# Editing a minibinder against an Immunity protein 30 domain-containing protein

The target is an Immunity protein 30 domain-containing protein from Cyanobacteriota.

Target sequence: MDENTLLSILKANKLMRYREEITAFENALMELAENPNSKYLRELHLVLDDKCQHQEVMFGLIHFLESFDVKEQLQAFIDVIPSLATSAPEWTKLLHNRILNDELAYLLYQDMLNSIDSLKRDTVNRLLTGMAQQCQPVNT

Starting binder sequence: MSERERLLEEARRLFDRLERLAEEDIDRFVEALEASPLRERYPGRVRRIVEIAENLSPEYRRREIREHLAFLQRVVEHRIQ

Here is the predicted structure of the unmutated complex.
Amino acid sequence: MDENTLLSILKANKLMRYREEITAFENALMELAENPNSKYLRELHLVLDDKCQHQEVMFGLIHFLESFDVKEQLQAFIDVIPSLATSAPEWTKLLHNRILNDELAYLLYQDMLNSIDSLKRDTVNRLLTGMAQQCQPVNT
Amino acid sequence: MSERERLLEEARRLFDRLERLAEEDIDRFVEALEASPLRERYPGRVRRIVEIAENLSPEYRRREIREHLAFLQRVVEHRIQ
Repeated sequence: MDENTLLSILKANKLMRYREEITAFENALMELAENPNSKYLRELHLVLDDKCQHQEVMFGLIHFLESFDVKEQLQAFIDVIPSLATSAPEWTKLLHNRILNDELAYLLYQDMLNSIDSLKRDTVNRLLTGMAQQCQPVNT
Repeated sequence: MSERERLLEEARRLFDRLERLAEEDIDRFVEALEASPLRERYPGRVRRIVEIAENLSPEYRRREIREHLAFLQRVVEHRIQ
């Protein structure tokens, strides 16, 4: 089955409301994982959804994302944070915290964030800070 | 026992051994993982697990290794089926 069809299956079944959706999601994920292709890393991140009813099953996607080359996975994550923070803020926080707790990933993440243009970096940092819940409003 | 069932049992024994080594002796775990058939079939995943073993702090690297091994085991078993 081609990779675009497998991605469509992940997207169609990501909410996992029924056993059939869980099975379809898991089988498609396993097929993608047999021949990983980093071309789809951005789209794979965007399958994460806070409305998923079986977080333990969705965590398989987290492990799949983390099995790619660390620089490639971090670049894909950084690129999609604006979209991902809207559709899956809790999964975005989880990935961010997992990066912070991985010493190699943390160092690369800091370096990559310092290397992107300052406007994009400020936007990413603001989104990540906003998801950690603010205690008071800030006006400029 | 069918060939598929035998291959599944062999995979389970390999991953059980790797998981025990990861909990008991991280250096022996890395040696066993790199000497296993997984290194040639899944080189990116093996490299990632070795990076976790070498770079994460001891208090949670074993959890991360166990979770990545469990995922890789699911991939291997899916391929056998």

All structures and binding outcomes here are computed, not measured.

## Variant 1: E51H

With E51H introduced, the binder's predicted affinity for the target rises sharply. In the starting design, Glu51 on binder helix 4 rests against the target's Leu104. His51 keeps that contact, and also lies against the target's Asp102 and hydrogen-bonds to it, while binder Arg48 loses its salt bridge to that aspartate.

A ring that can donate a hydrogen bond probably suits this acidic loop better than another carboxylate does. This variant becomes the reference, the best design so far and the base for further edits.

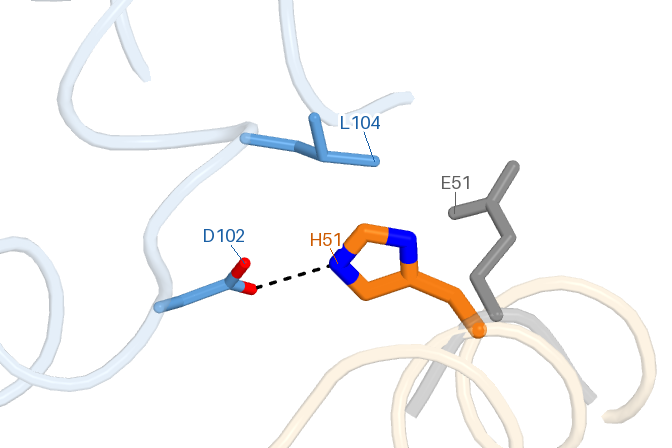
E51H beside target Asp102 and Leu104, with the old side chain in gray, the new one in orange and target residues in blue. Here and below, any dashes link polar atoms that lie close in one sampled model; the text goes by what most predictions agree on, which may be fewer bonds.

## Variant 2: E67F

The predicted change in binding for E67F is a large decrease. In the reference, Glu67 on binder helix 5 only grazes the target's Phe59 and His63. Phe67 settles against His63, and binder Arg48 and His51 gain contacts with target Ser67 and Val70, respectively.

These added contacts do not explain the drop. Losing the negative charge, or fitting in a bulky ring, may cost more than the packing returns. The reference keeps Glu67.

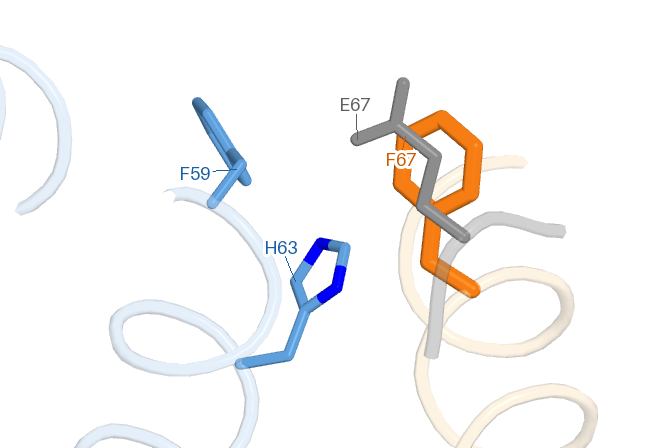
E67F with target Phe59 and His63.

## Variant 3: F71Y

Under F71Y, modelled binding to the target is far worse. Phe71 on binder helix 5 nestles among the target's Leu29, Met30, Ala33, Gly60, His63 and Phe64. Tyr71 retains only Gly60 and His63, and nearby binder Arg74 and Val75 lose their packing against target Met30 and Glu34, respectively.

Tyrosine adds just a hydroxyl, but that group needs room and a hydrogen-bond partner, which this largely nonpolar pocket seems not to offer. Phe71 stays.

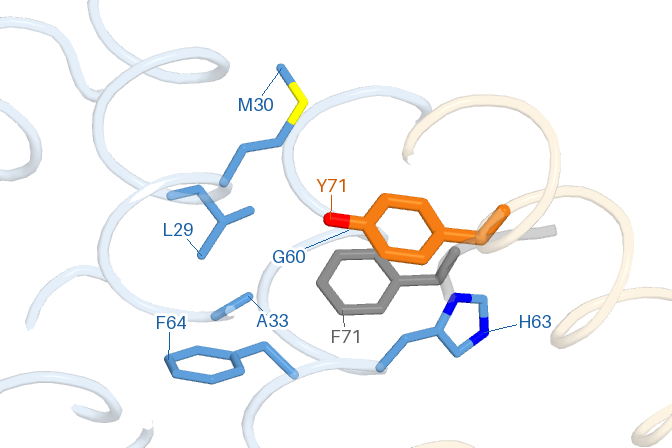
F71Y among target Leu29, Met30, Ala33, Gly60, His63 and Phe64.

## Variant 4: H51K

The binder is changed by H51K, and what follows is a large predicted impairment of binding. Lys51 still touches the target's Leu104 but loses histidine's hydrogen bond and packing with Asp102. Binder Asn55 also leaves Leu104, and binder Leu56 shifts from target Asp102 to Glu103.

Lysine might look like a natural partner for an aspartate, yet no salt bridge forms. Histidine's shape and hydrogen-bond geometry appear to matter more than positive charge, and the reference retains it.

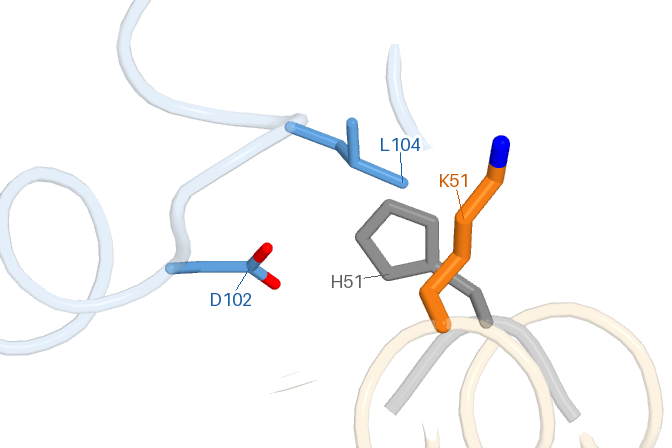
H51K with target Asp102 and Leu104.

## Variant 5: L56F and H68Q

With L56F and H68Q introduced, predicted affinity rises. In the binder loop between helices 4 and 5, Phe56 lies against the target's Asp102, as leucine did. On helix 5, His68 had leaned on target His63 and hydrogen-bonded to target Glu66; Gln68 hydrogen-bonds to His63 instead.

Binder Arg48 also trades its hydrogen bond to the Glu66 backbone for salt bridges with Glu66 and Asp102, despite nearing the target's positive Arg98. That pairing may help, but neither edit can be credited alone. Both enter the new reference.

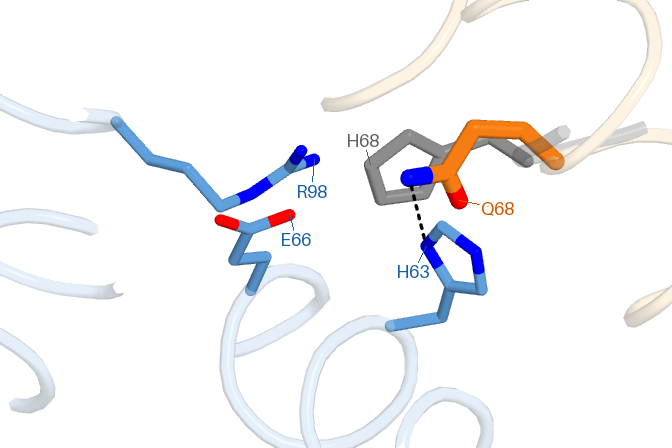
H68Q with target His63, Glu66 and Arg98.

## Variant 6: R41H and R48N

For R41H with R48N, the computed change in binding is a steep decrease. In the reference, Arg41 on binder helix 3 hydrogen-bonds to the backbone of target Glu34, and Arg48 on helix 4 bridges target Glu66 and Asp102.

This variant cannot be placed reliably on the target, so its contacts are unknown. Shorter, largely neutral side chains would plausibly miss the arginines' partners, though the two effects cannot be separated. Neither edit is kept.

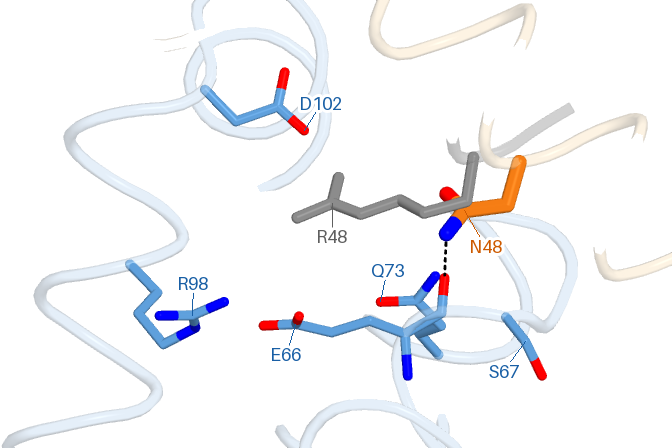
R48N with target Glu66, Ser67, Gln73, Arg98 and Asp102.

## Variant 7: E67H

Under E67H, binding is predicted to be worse. Binder Glu67 brushes the target's Phe59 and His63, whereas His67 brushes only His63. Elsewhere, binder Arg74 regains its packing against target Met30.

Such small shifts explain little. Histidine and phenylalanine both replace a negative charge with a ring here, and either feature could be the problem. The reference is unchanged.

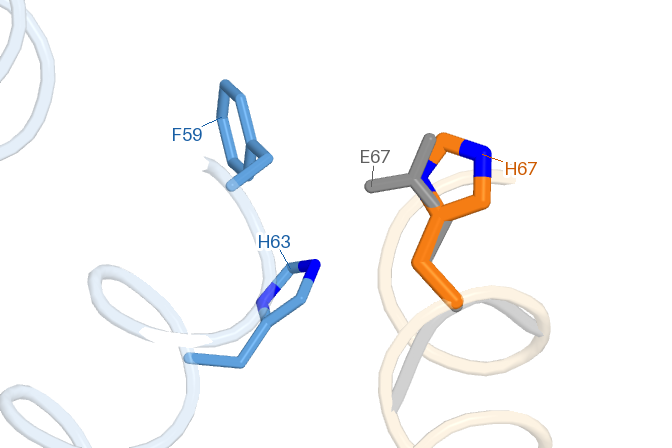
E67H with target Phe59 and His63.

## Variant 8: R48K and E67V

The binder takes on R48K and E67V, and its modelled binding is severely impaired. Lys48 keeps the salt bridge to the target's Asp102 but loses Glu66. Val67 sits more closely against target His63 than glutamate did, and binder Phe71 loses touch with target Leu29.

Lysine's compact amine may be unable to span both acids as arginine's broad guanidinium group does. The acid at binder position 67 disappears too, however, so the blame cannot be assigned. Both edits are dropped.

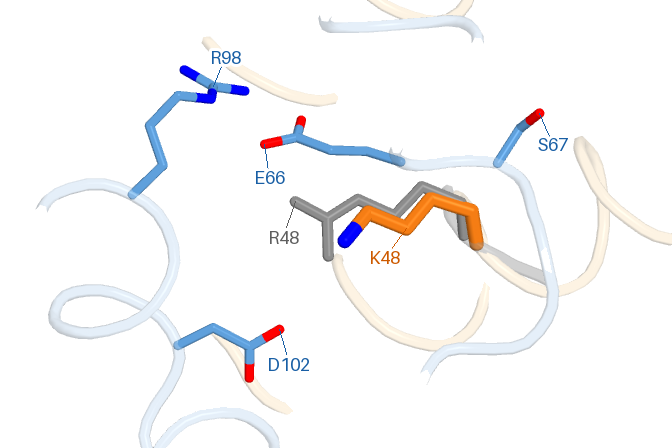
R48K with target Glu66, Ser67, Arg98 and Asp102.

## Variant 9: R41I

With R41I introduced, computed affinity falls. Binder Arg41 reaches from helix 3 to the backbone of the target's Glu34, while Ile41 makes no lasting contact with the target. Its binder neighbor Tyr42 also comes away from Glu34.

A short, branched hydrocarbon cannot supply arginine's hydrogen bond, which probably accounts for some of the loss. Arg41 remains.

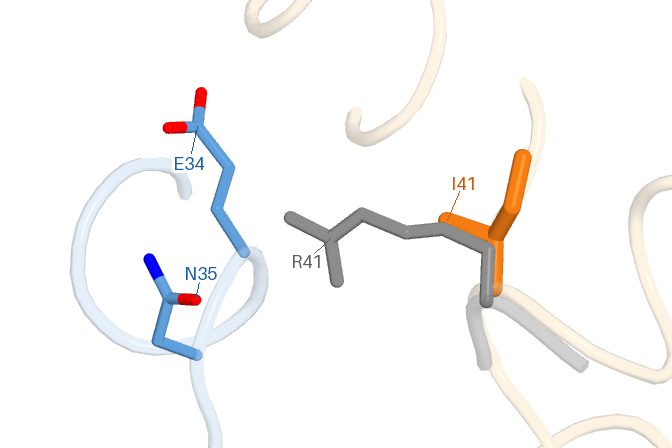
R41I with target Glu34 and Asn35.

## Variant 10: R48A

The expected effect of R48A on binding is a large decrease. Binder Ala48 touches the target's Ser67, but the salt bridges to Glu66 and Asp102 are gone. New packing between binder Gln68 and target His63 does not make up for the change.

This edit isolates position 48, and suggests that a long, positive side chain linking the target's helix to its acidic loop is valuable. The reference keeps Arg48.

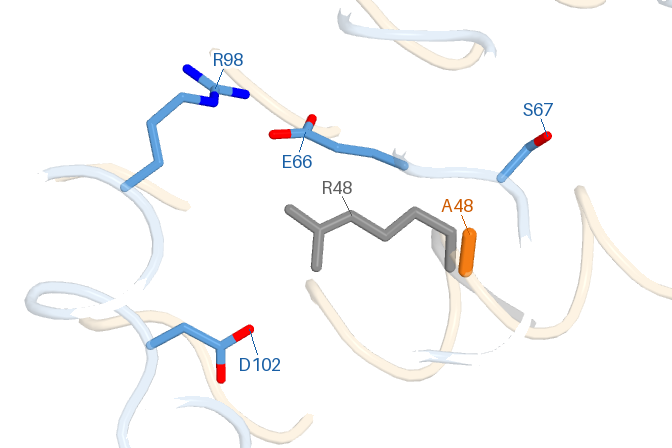
R48A with target Glu66, Ser67, Arg98 and Asp102.

## Variant 11: F56S and Y60E

Under F56S and Y60E, predicted binding is much worse. In the binder loop, Ser56 gives up phenylalanine's contact with target Asp102 and finds no stable replacement. On helix 5, Tyr60 had rested on target Asn101, whereas Glu60 meets Thr140 at the end of the target chain.

Removing both aromatic surfaces from this target loop is a likely cause, although each edit's share is unknown. Neither is carried forward.

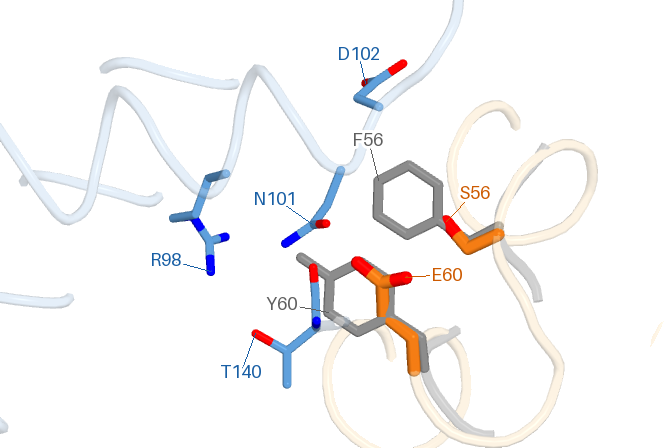
F56S and Y60E with target Arg98, Asn101, Asp102 and Thr140.

## Variant 12: E67D

The binder is changed by E67D, with essentially no net effect on predicted binding. Asp67 skims the target's His63 much as glutamate did, and no longer reaches Phe59.

Aspartate is the only replacement tried here that keeps the negative charge, and the only one tolerated. That hints that charge matters more than close contact at this position. With no clear gain, the reference keeps Glu67.

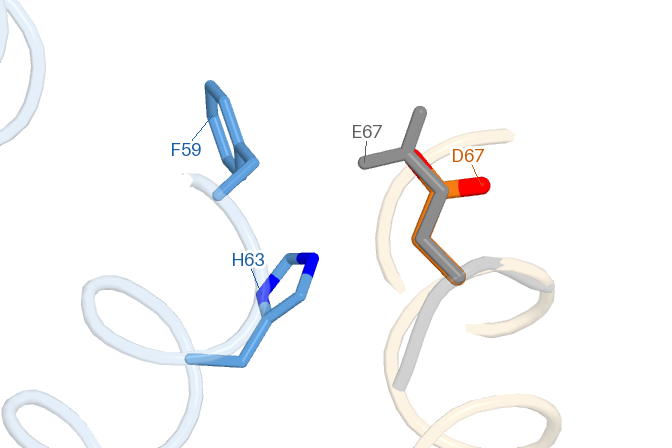
E67D with target Phe59 and His63.

## Variant 13: E64P

With E64P introduced, modelled affinity falls steeply. Glu64 on binder helix 5 forms a salt bridge with the target's Arg98, although it also sits near the like-charged Glu66. Pro64 has no consistent target contact, and binder Arg48 loses its salt bridges, turning to the target's Glu66 backbone and Ser67.

Proline removes the charge and lacks the backbone NH that helps hold a helix together, so it may disturb both the charge network and the helix. The edit is discarded.

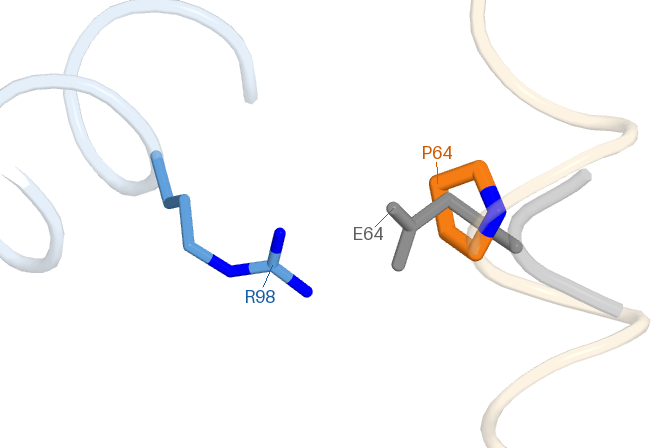
E64P with target Arg98.

## Variant 14: R41D and Q68Y

For R41D with Q68Y, the prediction is a large decrease in binding. Binder Asp41 loses the hydrogen bond to the target's Glu34 backbone, and binder Tyr42 again leaves that residue. Tyr68 exchanges glutamine's hydrogen bond to target His63 for packing against it and a hydrogen bond to target Glu66.

An aspartate near Glu34 could add repulsion to the lost bond, but the bulky tyrosine may also contribute. The reference takes neither edit.

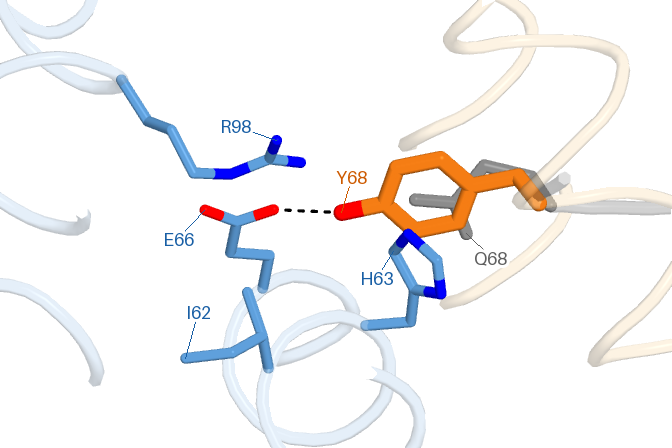
Q68Y with target Ile62, His63, Glu66 and Arg98.

## Variant 15: R41L and R74A

Under R41L and R74A, computed binding is far worse. Binder Leu41 cannot make arginine's hydrogen bond to target Glu34, and the Tyr42 contact goes too. On helix 5, Arg74 had lightly touched target Glu26 and Met30; Ala74 only grazes Met30, and binder Phe71 loses its hold on that methionine.

The result fits the earlier cost of replacing Arg41, while leaving the importance of Arg74 unresolved. Both arginines stay.

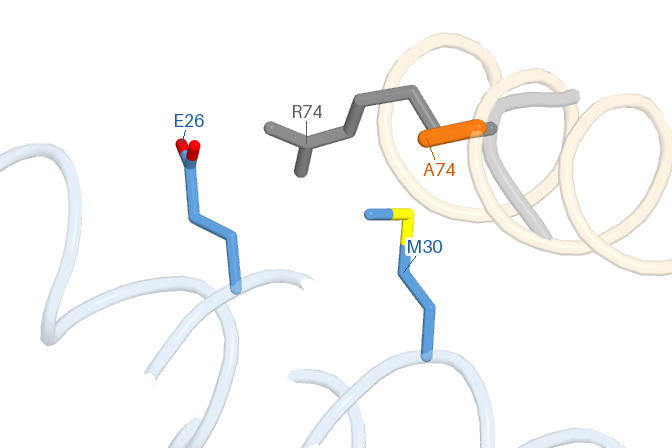
R74A with target Glu26 and Met30.

## Variant 16: R45N

The binder is changed by R45N, and what follows is a predicted enhancement of binding. Arg45 on binder helix 4 had hydrogen-bonded to the backbone of target His63 and pressed against His63 and Ser67. Asn45 merely brushes Ser67. Meanwhile, binder Gln68 gains packing on His63 and a hydrogen bond to target Glu66, and binder Tyr42 leaves target Glu34.

The contacts at position 45 do not explain the gain by themselves. A smaller side chain may give Gln68 room to settle. The edit joins the reference.

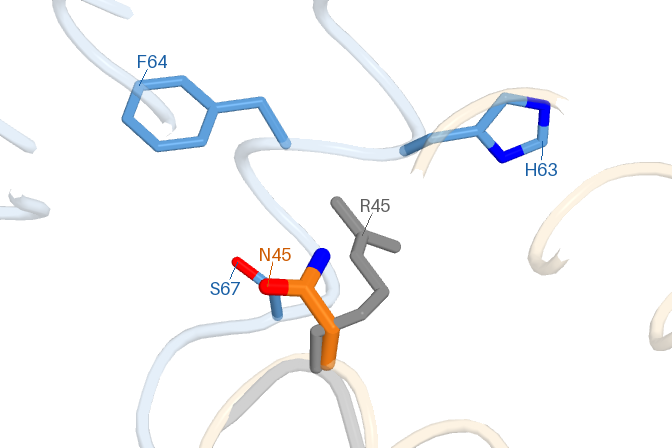
R45N with target His63, Phe64 and Ser67.

## The final design

The best design overall is variant 16, carrying R45N, E51H, L56F and H68Q. It is predicted to bind far better than the starting design, and its interface is modelled with confidence.

Final binder sequence: MSERERLLEEARRLFDRLERLAEEDIDRFVEALEASPLRERYPGNVRRIVHIAENFSPEYRRREIREQLAFLQRVVEHRIQ

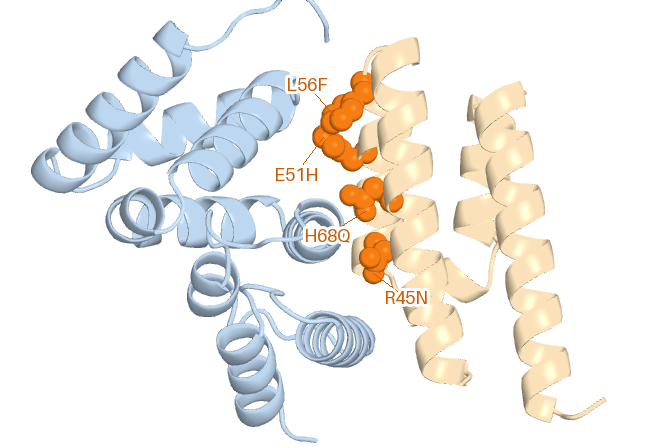
The final complex, with the target in pale blue, the binder in pale orange and the side chains that differ from the start as orange spheres.

## What this target wants from a binder

The predictions favor phenylalanine at binder position 71, seated among the target's Met30, Ala33, Gly60, His63 and Phe64. They also favor Arg48 spanning target Glu66 and Asp102, His51 meeting target Asp102 and Leu104, Glu64 pairing with target Arg98, and Arg41 reaching the target's Glu34 backbone. Binder position 67 does best with an acid, and position 45 does better with asparagine than arginine.

Aromatic residues at binder positions 56 and 60 and glutamine at 68 are favored too, on the evidence of paired edits only. Binder Arg74 pairs with target Glu26 in the final model, and binder Val75, His78 and Arg79 cover the target helix around Met30 and Glu34, but their individual importance is untested.

The predictions argue against a hydroxyl on the ring at binder position 71, lysine or glutamate at 51, rings at 67, proline at 64, and shorter substitutes for Arg41 or Arg48.